A binder for this site on the DUF3850 domain-containing protein of an unclassified Collinsella faces a mixed chemical problem. Hydrophobic side chains lie beside acidic ones on the target's helices, and the adjoining loops expose polar groups, so covering the greasy surface also strips water from groups that need hydrogen-bonding partners.

The target sequence is: MTKSTVATLKIRPSIFDLIRKGIKEYEIRDSSLEGVDIICYLDSETGAFLGSFTVDGVERVGRSADQQTIERSGVNVDTFFELFPPASVGGPDALWVAKLQKPVDINDALGIG

The starting binder is a nanobody: QVQLQESGGGLVQAGGSLRLSCAASGQTSNVNSMGWFRQAPGKEREFVALIRLSSGKTYYADSVQGRFTISRDNAETTVYLQMNSLKPEDTAVYYCAAEEDPNGNGYKGTLYWGQGTQVTVSS

Predicted structure:
């Protein structure tokens, strides 16, 4: 009955360090994170498991809110727009913001043997 | 250690044009990008345009795409915002911003702000 929806995402280890330290509290993506309960992070270069976090809610935000989303992103403005170009030049119409809550053990995150 | 001086704001009729300038001085060697933000009364500060100084790559908020153009002076750390087809909704204080990325890692770094210049678009 306690089924959790898990997303597996790639991240640079240096950015994951910000998450681990509690400095970066949000995950931001250009594809839906609706219904995701746990995010498992993999090293974007090597595929190595870095860690996993529970999610305390997901919000879909429009691009008029980019200033707030940038502030939550943990990256500089230049990098933010490299990752998420404006919609007028082919980027996404909206972004998905997931609030990261707490680390979770990989065995608990996967819920299987 | 980075000082920003905006100029070029003013009052203009809807449909008109203005050109904003922002000169950066001081220790500008680690400035990776420069750009413009704006804030209307009672609203949050919002992104307008950004230019990466090394490559000249530009980004624009959707609300200004096709009407505003950011550019820079190759010889100096000065950026310009050409604002065409102005609308009353563009009325705001426009702030120049300069962003450092000394390690090249894309982390949120030091962000310097100018004092702002008022742009008022009358209908």
């Amino acid at each position: 009955m306690t089924k959790s929806t898990v997303a597996t995402l790639k991240i640079r280890p240096s950015i994951f360090d910000l998450i681990r330290k509690g400095i970066k509290e949000y995950e931001i993506r250009d594809s839906s994170l609706e219904g995701v309960d746990i995010i498992c992070y993999l090293d974007s270069e090597t595929g190595a498991f870095l860690g996993s976090f529970t999610v305390d809610g997901v919000e879909r935000v429009g691009r008029s809110a980019d200033q707030q989303t940038i502030e939550r992103s943990g990256v500089n403005v230049d990098t933010f727009f490299e990752l998420f170009p404006p919609a007028s030049v082919g980027g996404p119409d909206a972004l998905w913001v997931a609030k990261l809550q707490k680390p979770v053990d990989i065995n608990d995150a996967l819920g299987i043997g | 250690q980075v000082q920003l001086q905006e100029s070029g704001g003013g009052l203009v009729q809807a449909g008109g044009s203005l050109r904003l300038s922002c000169a950066a001085s001081g220790q500008t060697s680690n400035v990776n990008s420069m750009g413009w933000f704006r804030q209307a009364p009672g609203k949050e500060r919002e992104f307008v345009a950004l230019i990466r100084l090394s490559s000249g790559k530009t980004y624009y908020a959707d609300s200004v795409q096709g009407r505003f153009t950011i550019s820079r002076d190759n010889a100096e750390t000065t950026v310009y915002l050409q604002m065409n087809s102005l609308k009353p909704e563009d009325t705001a204080v426009y702030y120049c911003a300069a962003e450092e990325d000394p390690n090249g890692n894309g982390y949120k770094g030091t962000l310097y702000w100018g004092q702002g210049t008022q742009v008022t678009v009358s209908s």

Each effect on binding described here, like each structure, comes from computation rather than experiment. Numbering is sequential along each chain, not by an antibody scheme. Every design is made from, and compared with, the best one so far, called the baseline.

## Design 1: E99T

The CDR3 swap E99T scores below the starting baseline. The binder's E99 rests against target N76 and V77 and hydrogen-bonds to the backbone of V77 and D78. With threonine there is no reliable pose; a short, branched side chain may be unable to reach that backbone.

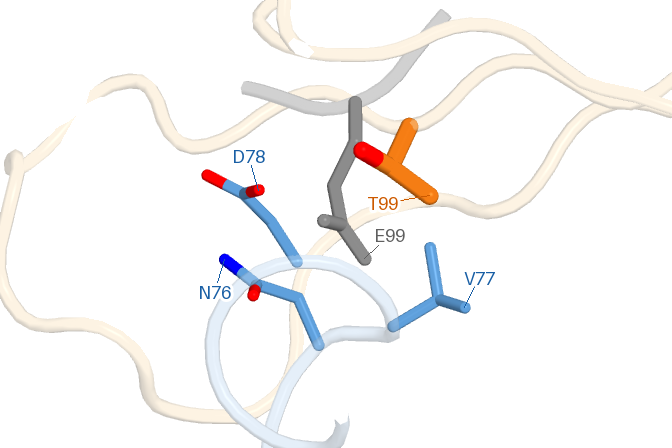
E99T beside target N76, V77 and D78, with the old side chain gray, the new one orange and target residues blue. In every panel, a dashed line is a polar contact in that particular model; the text goes by what most predictions agree on, which may be fewer bonds.

## Design 2: E99N

At the same position, E99N comes out behind in the prediction. Asparagine can hydrogen-bond, but it is one methylene shorter than glutamate, and the complex cannot be modelled with confidence. Reach is again a plausible explanation, and E99 stays.

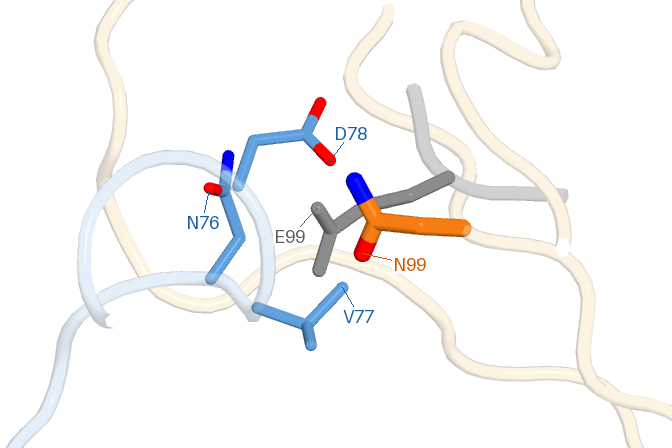
E99N with target N76, V77 and D78.

## Design 3: G106E

G106E, in CDR3, is predicted to be damaging. The glycine forms a main-chain hydrogen bond with the backbone of target N76. The variant has no dependable pose, so it is only an inference that a long acidic side chain fits poorly where the chains meet.

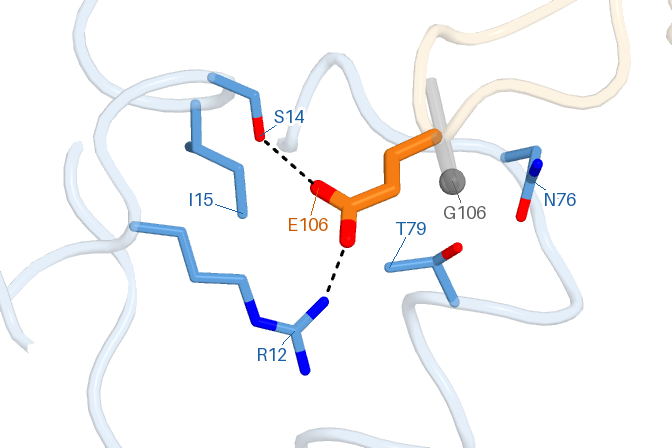
G106E among target R12, S14, I15, N76 and T79.

## Design 4: Y59W

Y59W, in CDR2, scores above the baseline and is carried forward. Tyrosine lies against target F81 alone, whereas tryptophan covers D78, F81 and E82, suggesting that the broader indole better matches this helix face. Elsewhere, binder K57 gains a salt bridge to target E82, binder F37 meets target I70, and binder R45 bonds backbone to backbone with target Q67. Binder Q65 loses its contact with target S88.

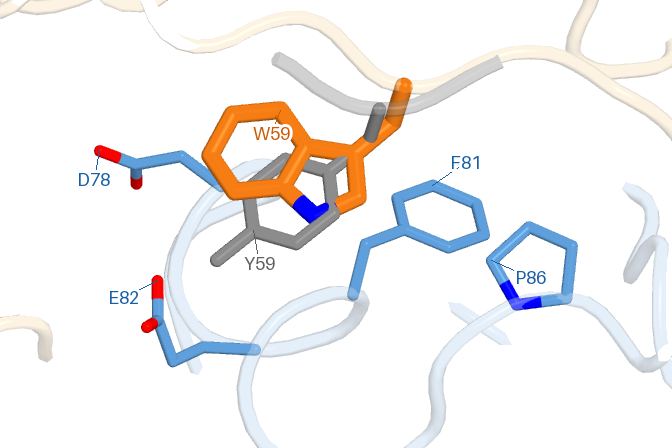
Y59W with target D78, F81, E82 and P86.

## Design 5: L50R

With L50R in CDR2, the design falls far behind in the prediction. Leucine sits against target V77 and D78, while arginine yields no trustworthy pose. Although a positive charge might seem suited to D78, the likely cost is forcing a long, charged group into a close hydrophobic contact.

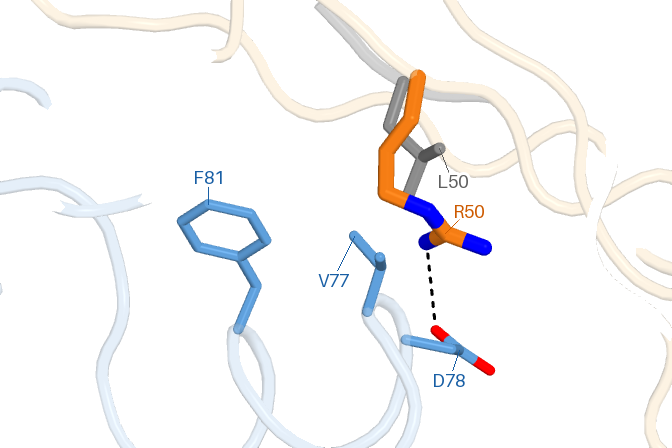
L50R near target V77, D78 and F81.

## Design 6: E100R

The CDR3 swap E100R is predicted to be tolerated, scoring about level with the baseline, and is not kept. Glutamate only grazes target N76, and arginine finds no lasting partner, while binder E99 stops packing against target V77. Indifference to a charge reversal suggests that this side chain contributes little to the interface.

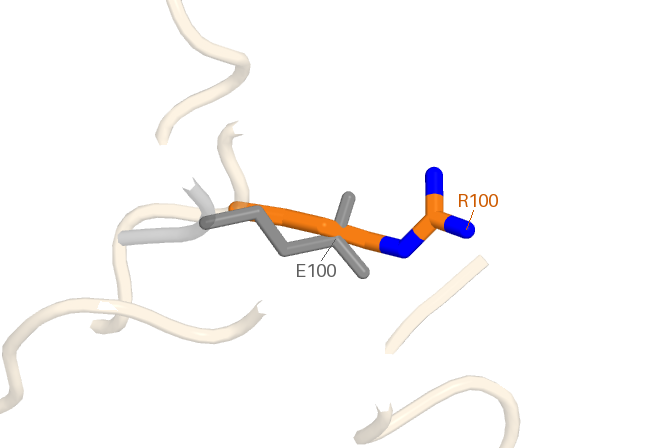
E100R, with no target residue close enough to draw.

## Design 7: R52Y

R52Y, in CDR2, scores far below the baseline. The arginine lies along target D78 and forms salt bridges with both D78 and E82. Tyrosine cannot supply that positive charge, and the binder is no longer confidently placed, which points to charge pairing as a major support here.

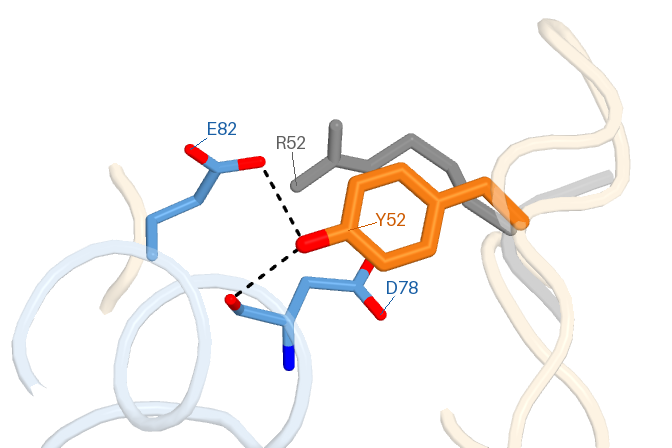
R52Y beside target D78 and E82.

## Design 8: N32D, L50N and E99D

Together, N32D in CDR1, L50N in CDR2 and E99D in CDR3 are predicted to be severely damaging. In the baseline, N32 hydrogen-bonds to target D78, L50 contacts target V77 and D78, and E99 reaches the V77 backbone while lying near the like charge of D78. No reliable pose emerges for the variant. Added repulsion, lost hydrophobic contact and shortened reach could all contribute, but cannot be separated.

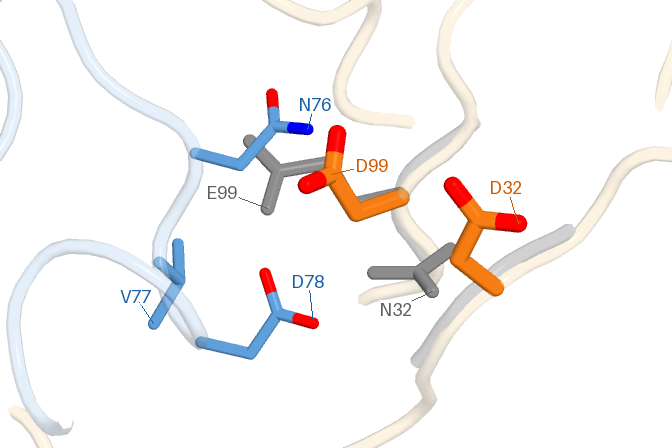
E99D and N32D laid onto the earlier design's pose, with target N76, V77 and D78.

## Design 9: E99Q

E99Q comes out ahead in the prediction and joins Y59W in the baseline. Glutamine keeps the hydrogen bond to the backbone of target V77 and adds one to N76, although packing against V77 is lost. The amide probably helps by preserving glutamate's length without placing a negative charge beside target D78.

Nearby, binder Y107 gives up contacts with target S14 and N76 and meets V75. The backbone of binder K108 bonds to target N76, and binder L111 settles against target V77.

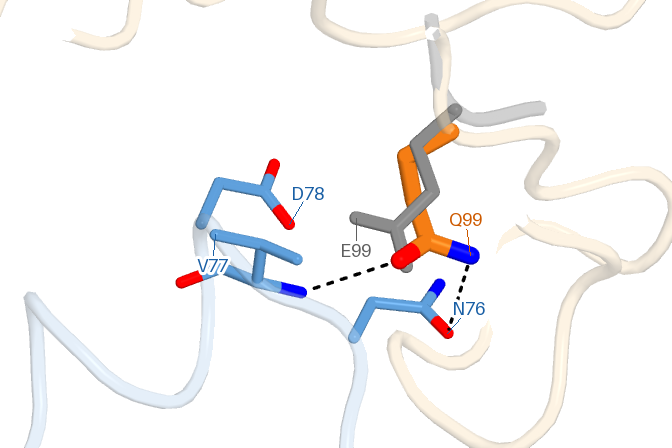
E99Q with target N76, V77 and D78.

## Design 10: N32Y, W59Y and Q99E

Combining N32Y with the reversions W59Y and Q99E scores far below the baseline. The swaps replace a hydrogen-bonding partner of target D78, shrink the ring covering D78, F81 and E82, and restore the acid at binder position 99. The resulting pose is uncertain. Undoing two favorable swaps presumably explains part of the loss, leaving the share of N32Y unresolved.

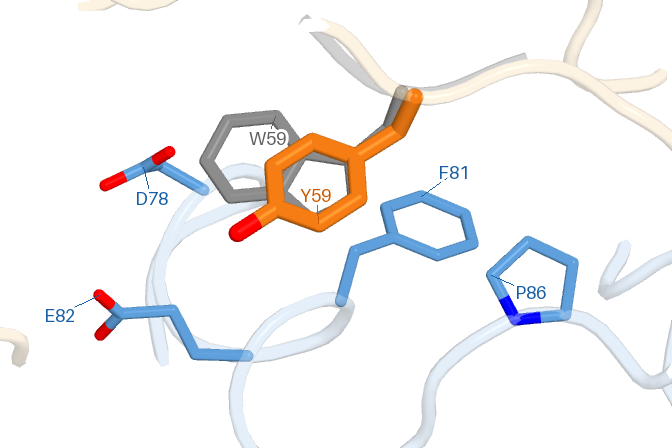
W59Y with target D78, F81, E82 and P86.

## Design 11: G106D

G106D scores about the same as the baseline, so glycine stays. Aspartate preserves the main-chain bond to target N76 and both touches and hydrogen-bonds to T79, which glycine engages through its backbone. Binder E44 loses contact with target D66. Aspartate may fit where the longer glutamate does not, though the two are tested on different baselines.

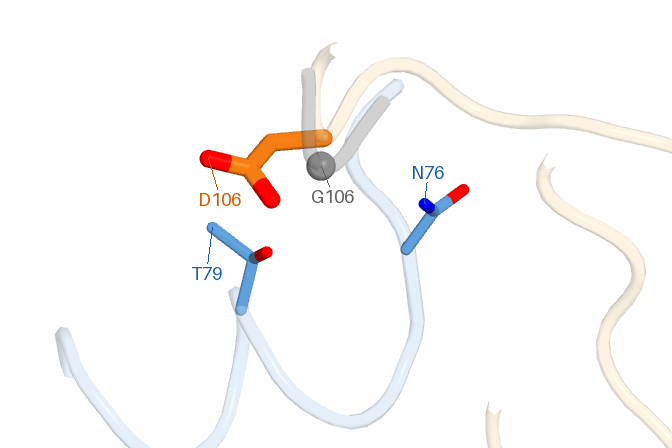
G106D beside target N76 and T79.

## Design 12: L50V, D101N and Y107A

The combination of L50V in CDR2 with D101N and Y107A in CDR3 is predicted to be advantageous, and all three are carried forward. Valine keeps target V77 but leaves D78. Asparagine only brushes target N76, where aspartate makes a hydrogen bond. Alanine retains target L18 while giving up I15 and V75.

In the binder's framework, F37 and F47 now meet target V77 and Q65 regains target S88, while contacts with target D66, I70 and the Q67 backbone are lost. Each swapped residue touches less than before, so the local contacts do not explain the gain. Resettling around V77 might, but no single swap can be credited.

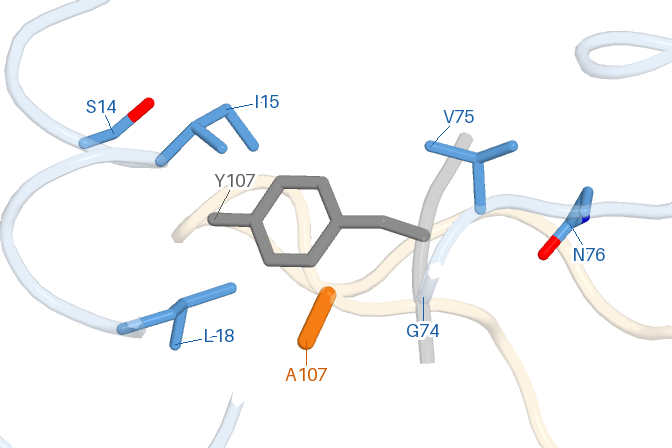
Y107A among target S14, I15, L18, G74, V75 and N76.

## Design 13: N32S, E100V and N105R

A design carrying N32S in CDR1 and E100V and N105R in CDR3 comes out far behind in the prediction. Binder position 32 loses its hydrogen bond to target D78, and positions 100 and 105 lose their backbone bonds to target N76 and S14, respectively. Serine merely skims target N76, arginine skims R12 and S14, and valine has no stable contact. Binder P102 and A107 also disengage, suggesting a loosening of CDR3 that cannot be assigned to one swap.

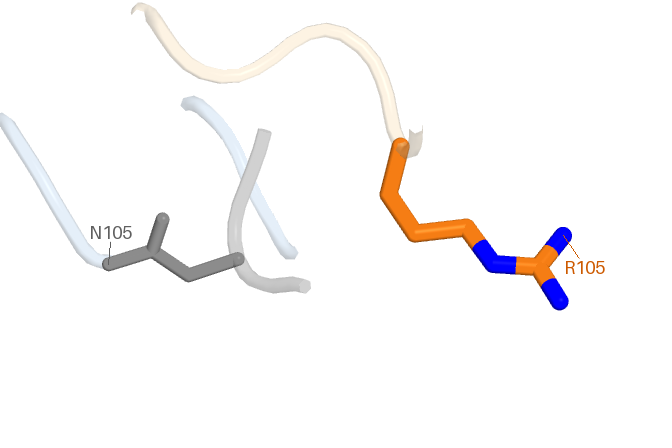
N105R, with the old binder laid onto the new pose and no target residue close enough to draw.

## Design 14: G109N

G109N, in CDR3, is predicted to be tolerated but brings no gain and is not adopted. Either residue bonds to target N76 through its main chain, which may be why the side chain matters little. Binder K108 gains a bond to the backbone of target E71, while binder F37 and P102 part from target V77 and N76, respectively.

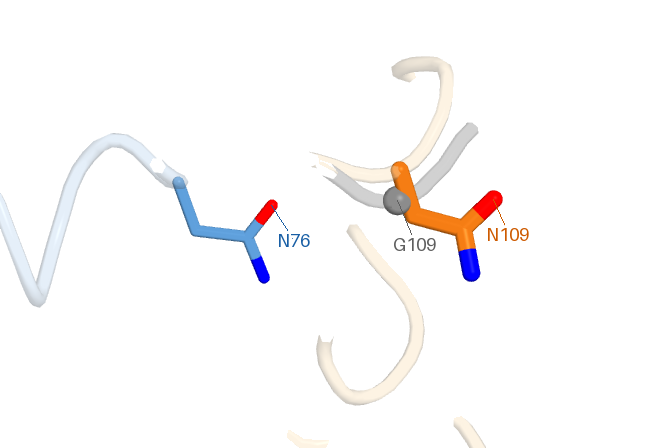
G109N beside target N76.

## Design 15: W59F

W59F scores far below the baseline. Tryptophan spans target D78, F81 and E82, whereas phenylalanine gives no convincing pose. Aromatic character alone appears insufficient: phenylalanine is smaller than tryptophan and, unlike both tryptophan and tyrosine, offers no polar group to this partly acidic surface.

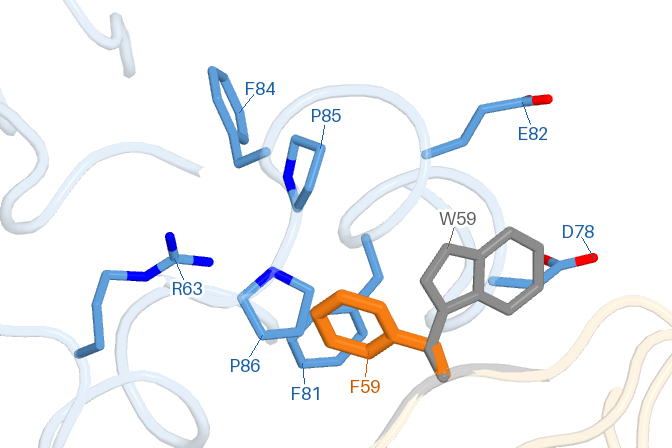
W59F laid onto the earlier design's pose, with target residues including D78, F81 and E82.

## Design 16: Q99K

Q99K is predicted to be strongly damaging. Glutamine hydrogen-bonds to target N76 and the V77 backbone; with lysine, the binder cannot be placed reliably. Lysine is longer and cannot accept a hydrogen bond through its side chain. Taken with the other variants, this suggests a need for an acceptor at the proper distance, which attraction to nearby target D78 cannot replace.

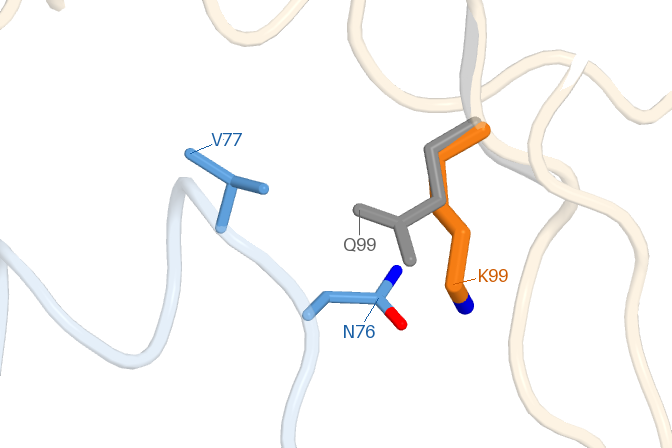
Q99K laid onto the earlier design's pose, with target N76 and V77.

## Design 17: K57F

K57F, in CDR2, comes out far behind in the prediction. In this baseline the lysine makes only glancing contact with target E82, and phenylalanine makes none that persists. The pose shifts, separating binder F37 from target V77 and binder P102 from target N76. So faint an initial contact hardly explains the loss, though removing a positive charge near an acidic helix may matter.

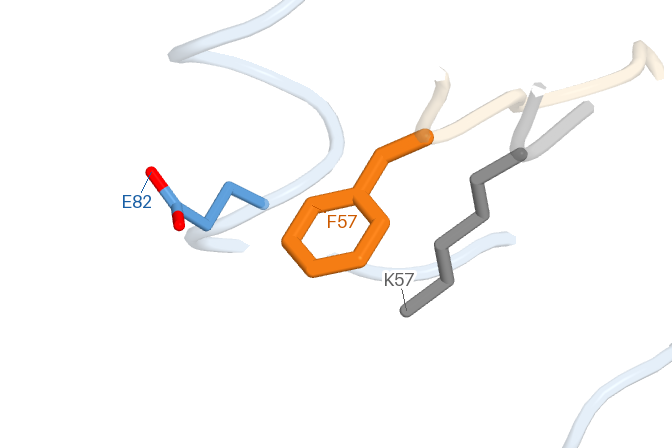
K57F near target E82.

## Design 18: N32Y

On its own, N32Y scores below the baseline. The hydrogen bond to target D78 gives way to a marginal touch, and packing is lost between binder R52, P102 and A107 and target D78, N76 and L18, respectively. New contacts from binder V50 to target D78 and from binder G106 to the target N76 backbone do not compensate. The ring seems a poor substitute for a compact amide.

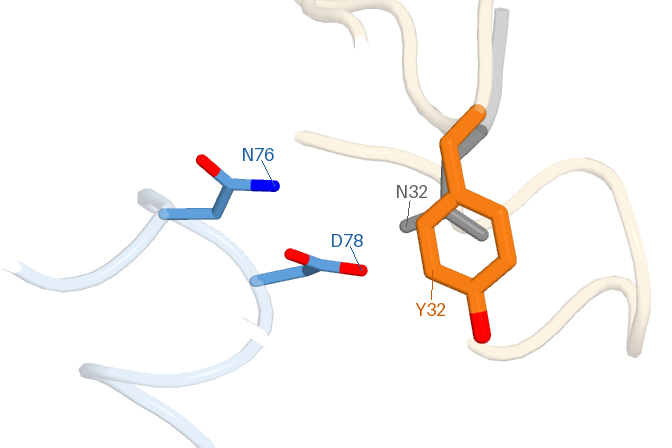
N32Y beside target N76 and D78.

## The final design and the target's preferences

The best design overall is design 12, which carries L50V, Y59W, E99Q, D101N and Y107A. It scores far above the starting nanobody, and its interface is modelled with moderate confidence.

Its sequence is: QVQLQESGGGLVQAGGSLRLSCAASGQTSNVNSMGWFRQAPGKEREFVAVIRLSSGKTWYADSVQGRFTISRDNAETTVYLQMNSLKPEDTAVYYCAAQENPNGNGAKGTLYWGQGTQVTVSS

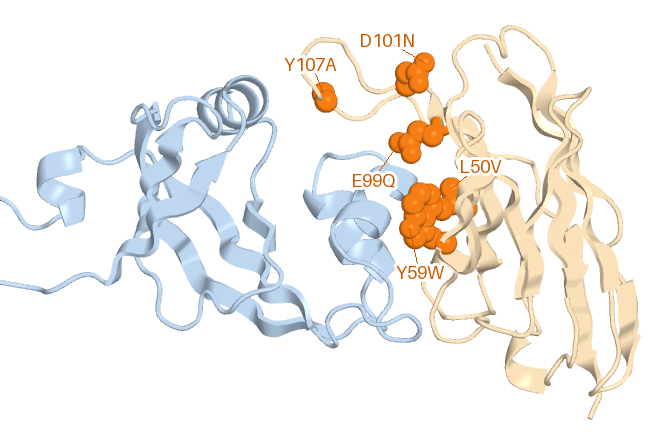
The final complex, with the target pale blue, the binder pale orange and side chains that differ from the start as orange spheres.

The predictions favor a binder organized around the target stretch from N76 to E82. On the binder, they favor arginine at 52 to pair with target D78 and E82, tryptophan at 59 to cover F81 and its acidic neighbors, and asparagine at 32 to bond with D78. Binder position 99 does best with glutamine, a neutral acceptor long enough to reach the target backbone. An aliphatic residue at 50, alongside framework F37 and F47, suits target V77, and lysine is preferred to phenylalanine at binder position 57.

Binder positions 100, 106 and 109, which contact the target mainly through their backbones, allow some variation, and 107 need not be large. The predictions argue against shortening or positively charging 99, placing arginine at 50 or glutamate at 106, shrinking the ring at 59, and putting the tested aromatic residues at 32, 52 or 57.